A nanobody against a Bradyrhizobium immunity 8 family protein

A glutamate on one strand of the target, an immunity 8 family protein from an unclassified Bradyrhizobium, accepts hydrogen bonds from a cluster of hydroxyl groups in CDR2 of the starting nanobody. Around it lie aromatic rings and other acidic side chains. All structures and outcomes described here are computed predictions of the interface, and none is a laboratory measurement.

Target sequence: MRATLKSLVPNDYPSLEQFTPDDEQNFGLWLTLDIGPADSDGAEIFQLLYCSPIWFHEHELGDGVRSGEHTVFTKIYDRHALVAFVESRVQACEGIDWHEIALKLSRLFHWEFDGYSPST

Starting nanobody: QVQLVESGGGSVQAGGSLRLSCVASGDISSIYKYGWFRQAPGKEREGVAALSVRSGFAYYADSVKGRFTVSLDNAKNTVYLQMNSLKPEDTALYYCAALVLTKRVGSRLDTEVYWGQGTQVTVSA

The predicted pose of the binder on its target:
């Protein structure tokens, strides 16, 4: 079984093409990914923060320690490089069943069934 | 808002079967996941089974895998937990949960959880 990326959409904009940062070196964008088996129509929700380190410092770091998990960093905004990176990582995920694949994906992307209290 | 009402609990001897039902009402189109959870006296609540609405995949705790089956009847907005080969260790208050992903500007989607009241399952030796 192999994974495929079925959609990638920013949470606050209708499409990735409709997002243009004011500063290409200081931006942050929450993304929702639909990923599912390549041979079926089903998909599950994954999430990713795509941002510059400057933006992360300003918006995600408070007074304490903050994990950078499920974040992809870039110095300069490049939506084509982002899409290529995500597709490559999704296509590299293979497994016996979907649960194995979703666990592999969850190392990079926040999986809707991972880290949830009171999740399984 | 989502409301959940469980039914089907009861007492059974070890090796028996029960089917729990959970009827969802309200804003059910926003539900991404249904879950069954249980809590035995003096223990923490634990996940038993989950169903992804959009993928149709089911997930099970290792302790129930092969014995329990979760399913959804979309026409009735009802989630089932078929429990076979019941053991005394399965004795607990069983809860249905529904998970809704909600949008918050400038953030990842938030998870909101709705709980049923619970239904008691008692398995005697």
């Amino acid at each position: 079984m192999r994974a495929t990326l079925k959609s990638l959409v920013p949470n606050d904009y209708p499409s990735l093409e409709q997002f243009t940062p004011d500063d290409e070196q200081n931006f942050g964008l929450w993304l929702t990914l639909d990923i599912g088996p390549a041979d079926s129509d089903g998909a599950e929700i994954f999430q990713l923060l795509y941002c510059s380190p400057i933006w992360f410092h300003e918006h995600e770091l408070g007074d304490g320690v903050r994990s950078g998990e499920h974040t992809v960093f870039t110095k300069i905004y490049d939506r084509h490089a982002l899409v290529a990176f995500v597709e490559s990582r999704v296509q590299a995920c293979e497994g016996i069943d979907w649960h194995e694949i979703a666990l592999k994906l969850s190392r990079l992307f926040h999986w809707e069934f991972d880290g949830y209290s009171p999740s399984t | 808002q989502v409301q959940l009402v469980e039914s089907g609990g009861g007492s059974v001897q070890a090796g028996g079967s029960l089917r729990l039902s959970c009827v969802a009402s309200g804003d059910i189109s926003s539900i991404y996941k249904y879950g069954w959870f249980r809590q035995a006296p003096g223990k923490e609540r634990e996940g038993v089974a989950a169903l992804s609405v959009r993928s149709g995949f089911a997930y099970y705790a290792d302790s129930v895998k092969g014995r329990f089956t979760v399913s959804l009847d979309n026409a009735k907005n009802t989630v089932y937990l078929q429990m076979n080969s019941l053991k005394p260790e399965d004795t607990a208050l069983y809860y249905c949960a529904a998970l809704v992903l909600t949008k918050r500007v400038g953030s990842r989607l938030d998870t909101e959880v709705y709980w049923g009241q619970g239904t008691q399952v008692t398995v005697s030796a």

Residues are numbered sequentially along each chain, without an antibody numbering scheme. Every mutation is in the nanobody, and each mutant is compared with its parent, the best design so far.

The first mutant is R54G+Y59E+V105F+L109I. In CDR2, Arg54 forms a salt bridge with target Asp34, while Tyr59 hydrogen-bonds to that glutamate, Glu44, and rests against target His99 and Trp111. In CDR3, Val105 grazes target Asp12, and Leu109 contacts target Asn11 and Gln47. The modelled interface deteriorates sharply, and the nanobody can no longer be placed reliably. Removing a salt bridge and bringing a carboxylate near Glu44 probably both suit this acidic surface poorly, although no mutation is isolated.

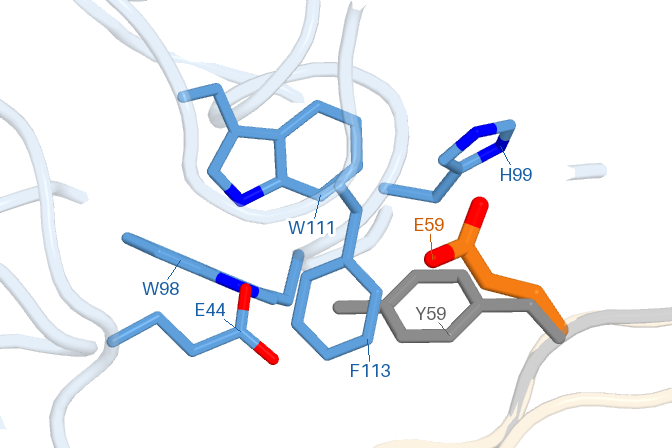
Y59E, laid onto the parent's pose, is shown near target Glu44, His99 and Trp111, with the old side chain gray, the new one orange and target residues blue. Throughout, dashed lines are the polar contacts of just the one model drawn; the text counts only contacts that most of the models share.

S52Q changes a CDR2 serine that also hydrogen-bonds to target Glu44. It is computed to be highly unfavorable. No dependable pose emerges. Glutamine can donate a hydrogen bond too, so the likely difficulty is its length, in a space where a short hydroxyl already reaches the carboxylate.

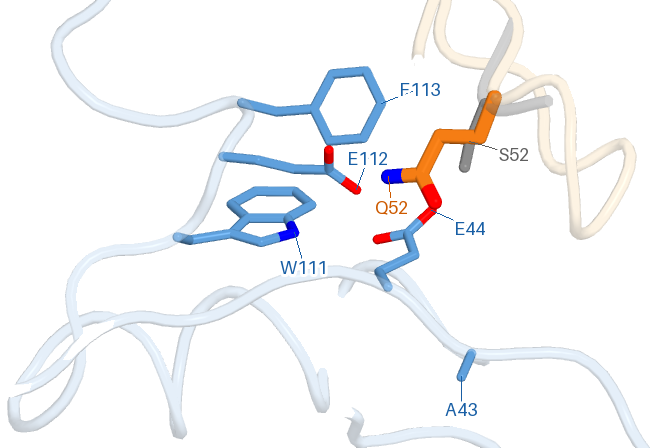
S52Q is laid onto the parent's pose beside target Glu44, Trp111 and Phe113.

G106N adds a side chain to a CDR3 glycine whose backbone hydrogen-bonds to target Asp12. The modelled interface deteriorates greatly, leaving the binding geometry uncertain. In this parent, the loop may rely on the small size or flexibility of Gly106 to make that bond.

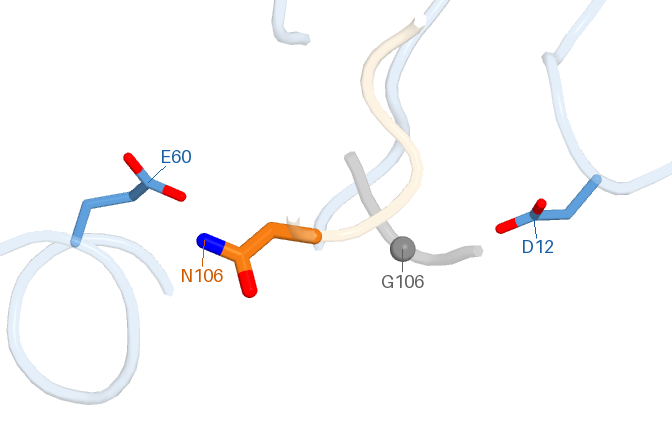
G106N is shown with target Asp12 and Glu60.

F57Y+Y59Q+L101G+L109Y alters CDR2 and CDR3. Phe57 lies against target Pro37 and Trp98, Tyr59 bonds to target Glu44, Leu101 covers target Ile45, and Leu109 meets target Asn11 and Gln47. The computed result is about even, and the parent is kept. The pose, however, is different. Tyr57 and Gln59 bond to the target backbone at Asp41 and Ala43 respectively, Tyr109 leans on Gln47, and Gly101 has no lasting contact. New contacts seem to offset lost ones, which says little about how these mutations would fit the original pose.

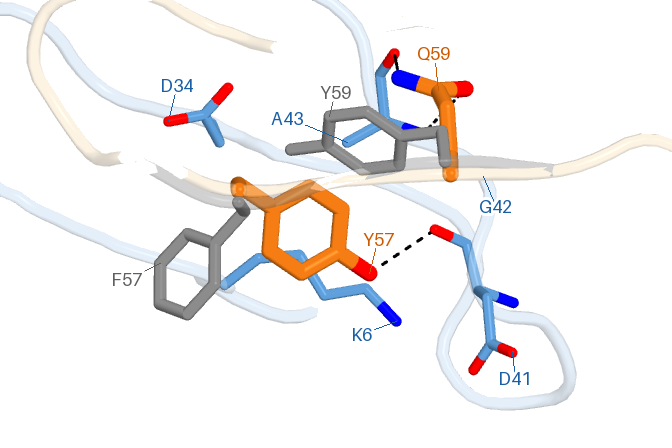
F57Y+Y59Q is shown near target Asp34, Asp41, Gly42 and Ala43, with the parent laid onto the new pose.

L101Y changes only the CDR3 leucine that covers target Ile45. The mutation is computed to be unfavorable. With no trustworthy pose there are no new contacts to inspect, but a larger ring with a polar tip may fit this aliphatic spot less well.

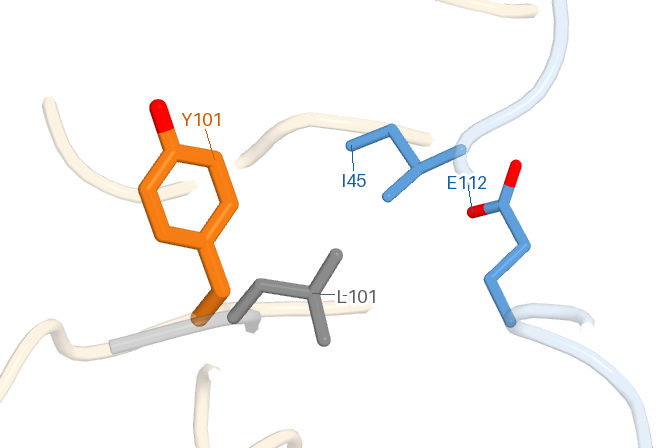
L101Y is shown with target Ile45 and Glu112.

I28T+K33G+L99M+K103L spans CDR1 and CDR3. Ile28 has no stable partner, Lys33 rests on target Phe113, Leu99 just reaches target Tyr116, and Lys103 bonds to the backbone of target Asn11. The modelled interface improves greatly, and this mutant becomes the parent. Met99 now lies against both Phe113 and Tyr116, Gly33 only brushes Phe113, and the nanobody's Tyr32 gains contact with that ring. Leu103 still touches Asn11 without the hydrogen bond, and Thr28 remains unengaged. Removing the lysine at position 33 plausibly lets flexible, nonpolar methionine settle against the aromatic pair, but the credit belongs to the whole set.

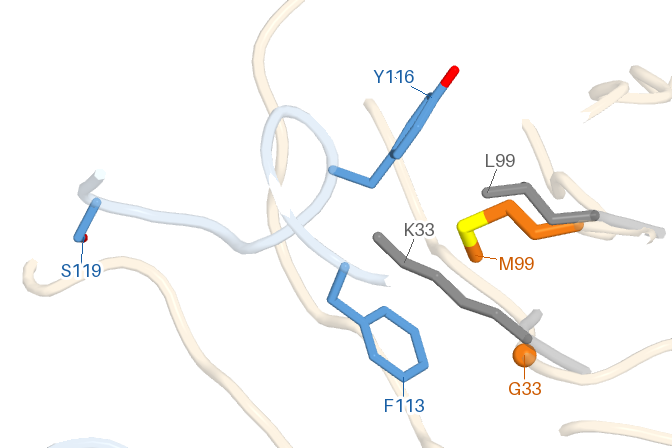
L99M+K33G is shown with target Phe113, Tyr116 and Ser119.

G33P replaces the new CDR1 glycine at the edge of target Phe113. It is computed to be strongly unfavorable. Proline itself makes contact with Phe113, but neighboring Tyr32 loses that ring, along with its packing on target Glu112 and its bond to the Glu112 backbone, and meets target Ile45 instead. The rigid proline probably gains its contact by displacing a more valuable one.

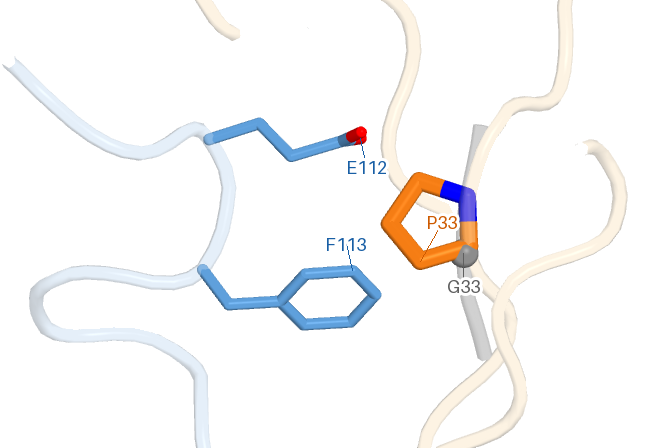
G33P is shown beside target Glu112 and Phe113.

In L51Y+Y59N+G106L+R108Y, the original Leu51 skims target Phe113, Tyr59 bonds to target Glu44 and Trp98, Gly106 bonds to target Asp12, and Arg108 contacts target Trp30, Gln47 and His110. The modelled interface deteriorates. Asn59 reaches only target His99, Tyr108 keeps only Trp30, and Tyr51 adds no contact. Leu106 loses the bond to Asp12, although the nanobody's Ser107 picks one up. The thinner contacts at positions 59 and 108 are a likely cost.

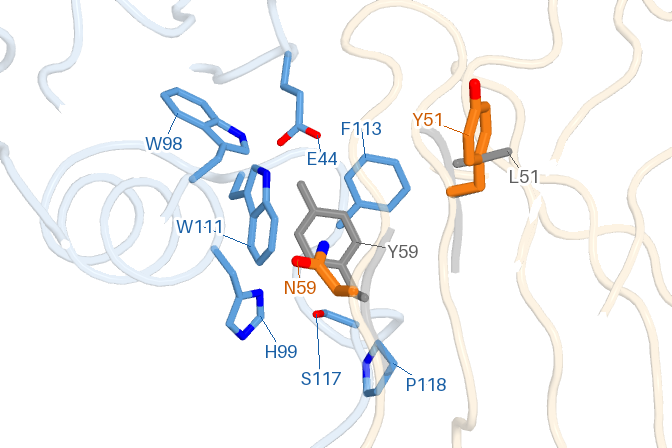
Y59N+L51Y is shown among target Glu44, Trp98, His99, Trp111 and Phe113.

Y32K+M99V+L101F+V105N replaces Tyr32, which engages target Glu112 and Phe113, and Met99, which spans target Phe113 and Tyr116. Leu101 sits on target Ile45, and Val105 lightly touches target Asp12. The combination is computed to be very unfavorable. Lys32 hardly meets the target, Val99 and Asn105 have no steady partners, and the nanobody's Gly106 and Arg108 lose hydrogen bonds. Phe101 does contact Ile45 and Glu112, but that apparently cannot make up for uncovering the aromatic pair.

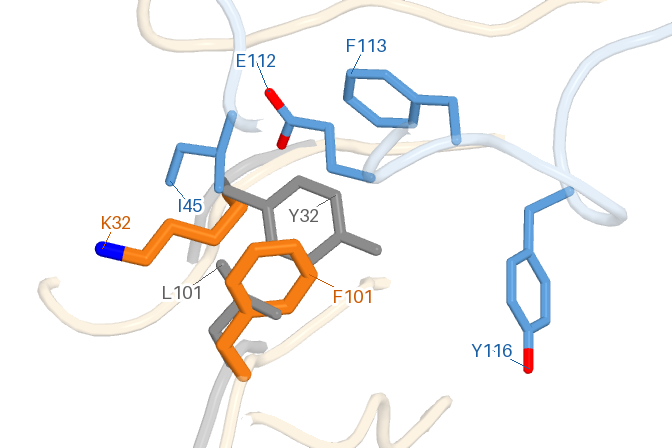
Y32K+L101F is shown with target Ile45, Glu112, Phe113 and Tyr116.

Y32L+R54S+F57L+S107R changes the same tyrosine, the arginine paired with target Asp34, the phenylalanine on target Pro37 and Trp98, and a CDR3 serine whose backbone bonds to target Asn11. Here the modelled interface deteriorates. Leu32 makes only glancing contacts, Ser54 trades the salt bridge for a bond to the backbone of target Ala43, and Leu57 retains only Trp98. Arg107 preserves its backbone bond, so the losses at the other positions are the likelier cause.

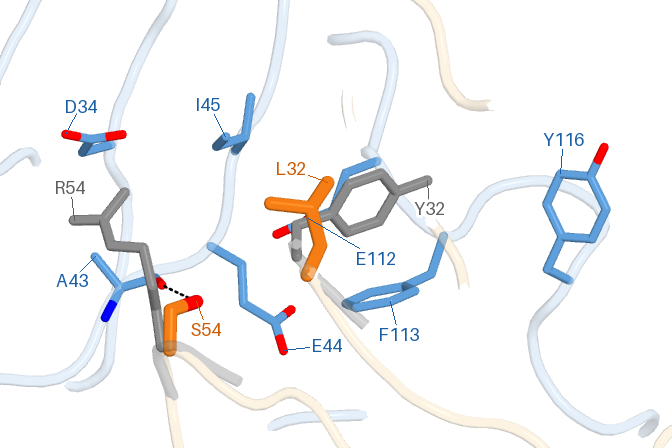
R54S+Y32L is shown with target Asp34, Ala43, Glu112 and Phe113.

S107G removes the side chain of the serine whose backbone bonds to target Asn11. The mutation is computed to be favorable and is carried forward in a new parent. The bond to Asn11 persists, while Gly106 loses its bond to target Asp12 and Arg108 lets go of target Gln47 and His110. These contacts do not explain the gain, though glycine might allow a less strained loop.

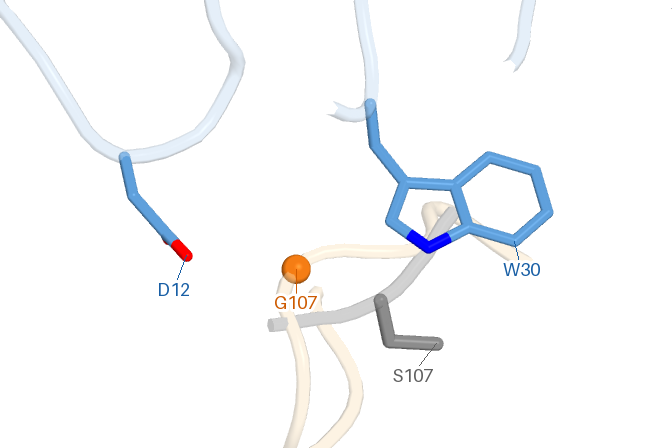
S107G is shown near target Asp12 and Trp30.

D110E lengthens an acidic CDR3 residue that has no regular target contact. The modelled interface is essentially unchanged, and the parent stays. Glu110 likewise finds no partner. The nanobody's Arg108 comes near the similarly charged target Arg66, at no evident net cost.

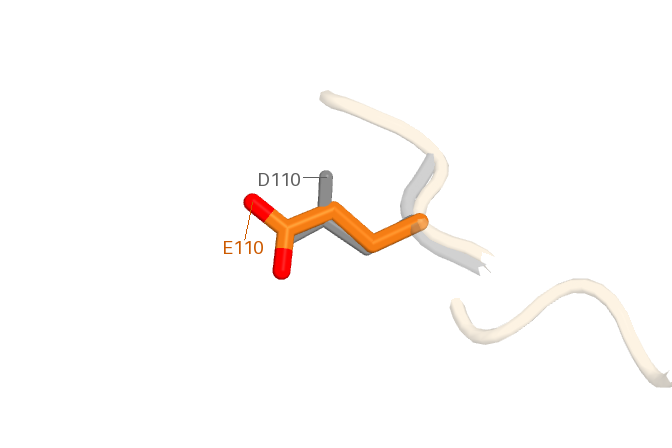
D110E is shown, with no target residue close enough to draw.

I31V trims a CDR1 residue that also lacks a steady partner. It is computed to be neutral and is not retained. Val31 remains out of contact, which probably explains the tolerance, and an added contact between Tyr59 and target Ser117 makes no clear difference.

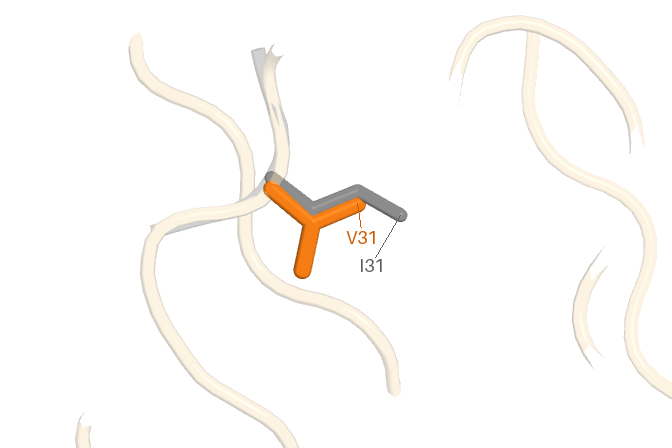
I31V is shown without target residues, as none lies close enough.

R54Q+S55R+F57R+R108S replaces the partners of several target residues: Arg54 pairs with Asp34, Ser55 bonds to Glu44, Phe57 covers Pro37 and Trp98, and Arg108 lies on Trp30. The modelled interface deteriorates severely, and no convincing pose is found. Although the site is acidic, arginines at new positions seem unable to stand in for a well-placed salt bridge, hydroxyl and ring.

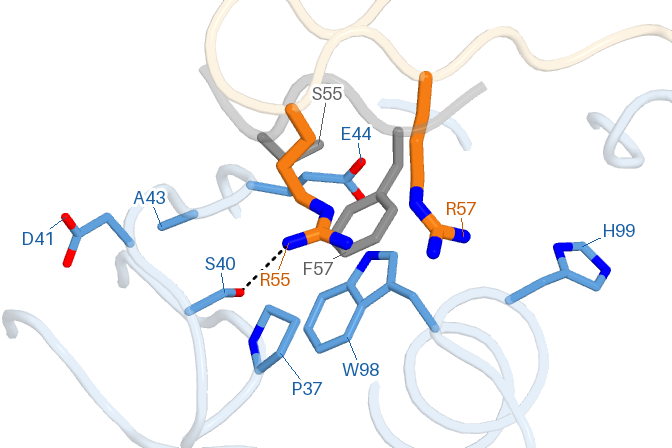
S55R+F57R is shown with target Pro37, Asp41, Glu44 and Trp98.

Y32M+R54T+F57L+Y59V removes the rings that meet target Phe113, Trp98 and Trp111, along with the arginine at target Asp34. The set is computed to be unfavorable. Met32 moves to target Ile45, Thr54 bonds to the backbone of target Ala43, and Leu57 keeps both Pro37 and Trp98. Val59 touches target His99 and Pro118 but cannot bond to Glu44, and Ser52 loses its bond there too. Nonpolar contact appears to be an incomplete substitute for these polar interactions.

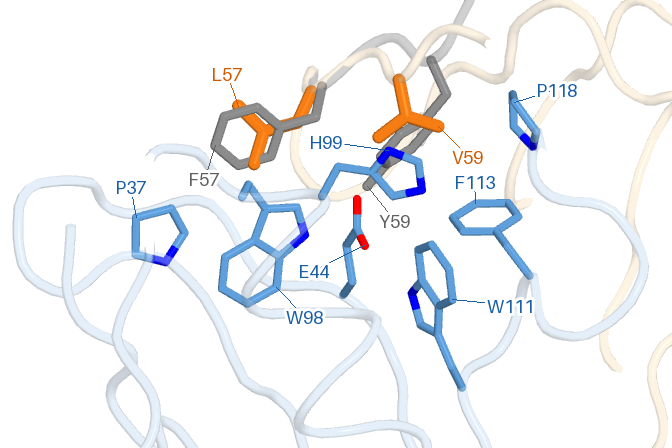
Y59V+F57L is shown with target Pro37, Glu44, Trp98, His99 and Pro118.

G106N is now made in a parent where Gly106 only grazes target Asp12 and Trp30. The modelled interface holds about level, and the mutation is not adopted. Asn106 makes faint contact with target Trp30 and Glu60. The same mutation was very costly in the starting design. It may be tolerated here because the bond to Asp12 is already gone, or because Gly107 supplies flexibility, although the two parents also differ elsewhere.

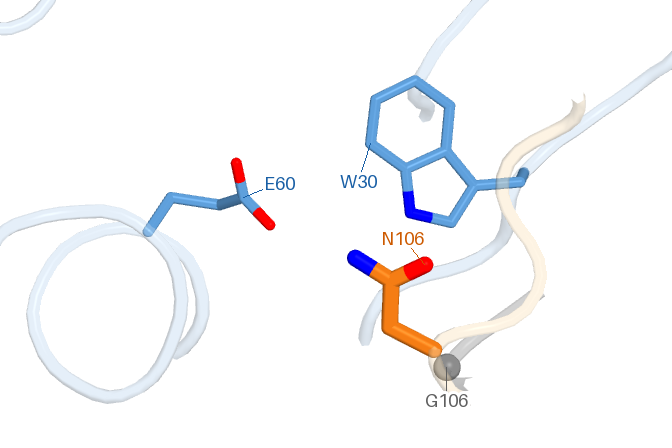
G106N is shown with target Trp30 and Glu60.

The best design overall carries I28T+K33G+L99M+K103L+S107G. Its interface is predicted with confidence and is computed to be far more favorable than that of the starting nanobody.

Final nanobody: QVQLVESGGGSVQAGGSLRLSCVASGDTSSIYGYGWFRQAPGKEREGVAALSVRSGFAYYADSVKGRFTVSLDNAKNTVYLQMNSLKPEDTALYYCAAMVLTLRVGGRLDTEVYWGQGTQVTVSA

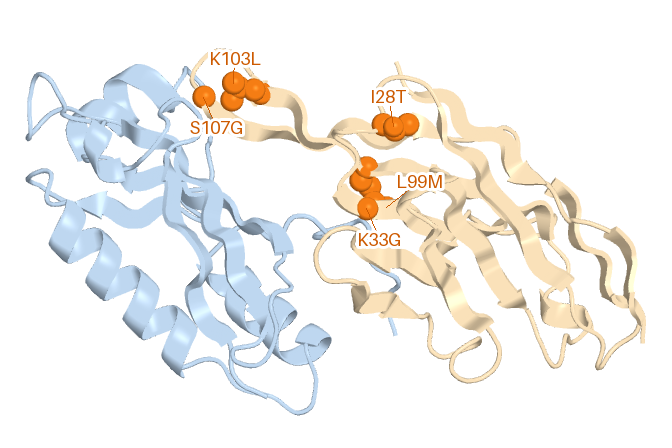
The whole final complex is shown with the target pale blue, the nanobody pale orange and the side chains that differ from the start as orange spheres.

Against this target, the predictions favor a CDR2 that surrounds target Glu44 with hydroxyls from Ser52, Ser55 and Tyr59, pairs Arg54 with target Asp34, and lays a nonpolar group such as Phe57 over target Pro37 and Trp98. They favor covering target Phe113 and Tyr116 with Tyr32 and Met99, with glycine at position 33, and keeping Leu101 on target Ile45. Further along CDR3, they favor glycine at position 107, with backbone bonds from Gly107 and Leu109 to target Asn11 and Gln47. Single mutations support the choices at positions 33, 52, 101 and 107 over the alternatives compared, while the rest are inferred from contacts and combined mutants.

The predictions disfavor glutamine at position 52, proline at 33, tyrosine at 101, and combinations that strip away Tyr32 or the salt bridge. Conservative changes at positions 31 and 110 make little computed difference, and tolerance at position 106 depends on the rest of the nanobody.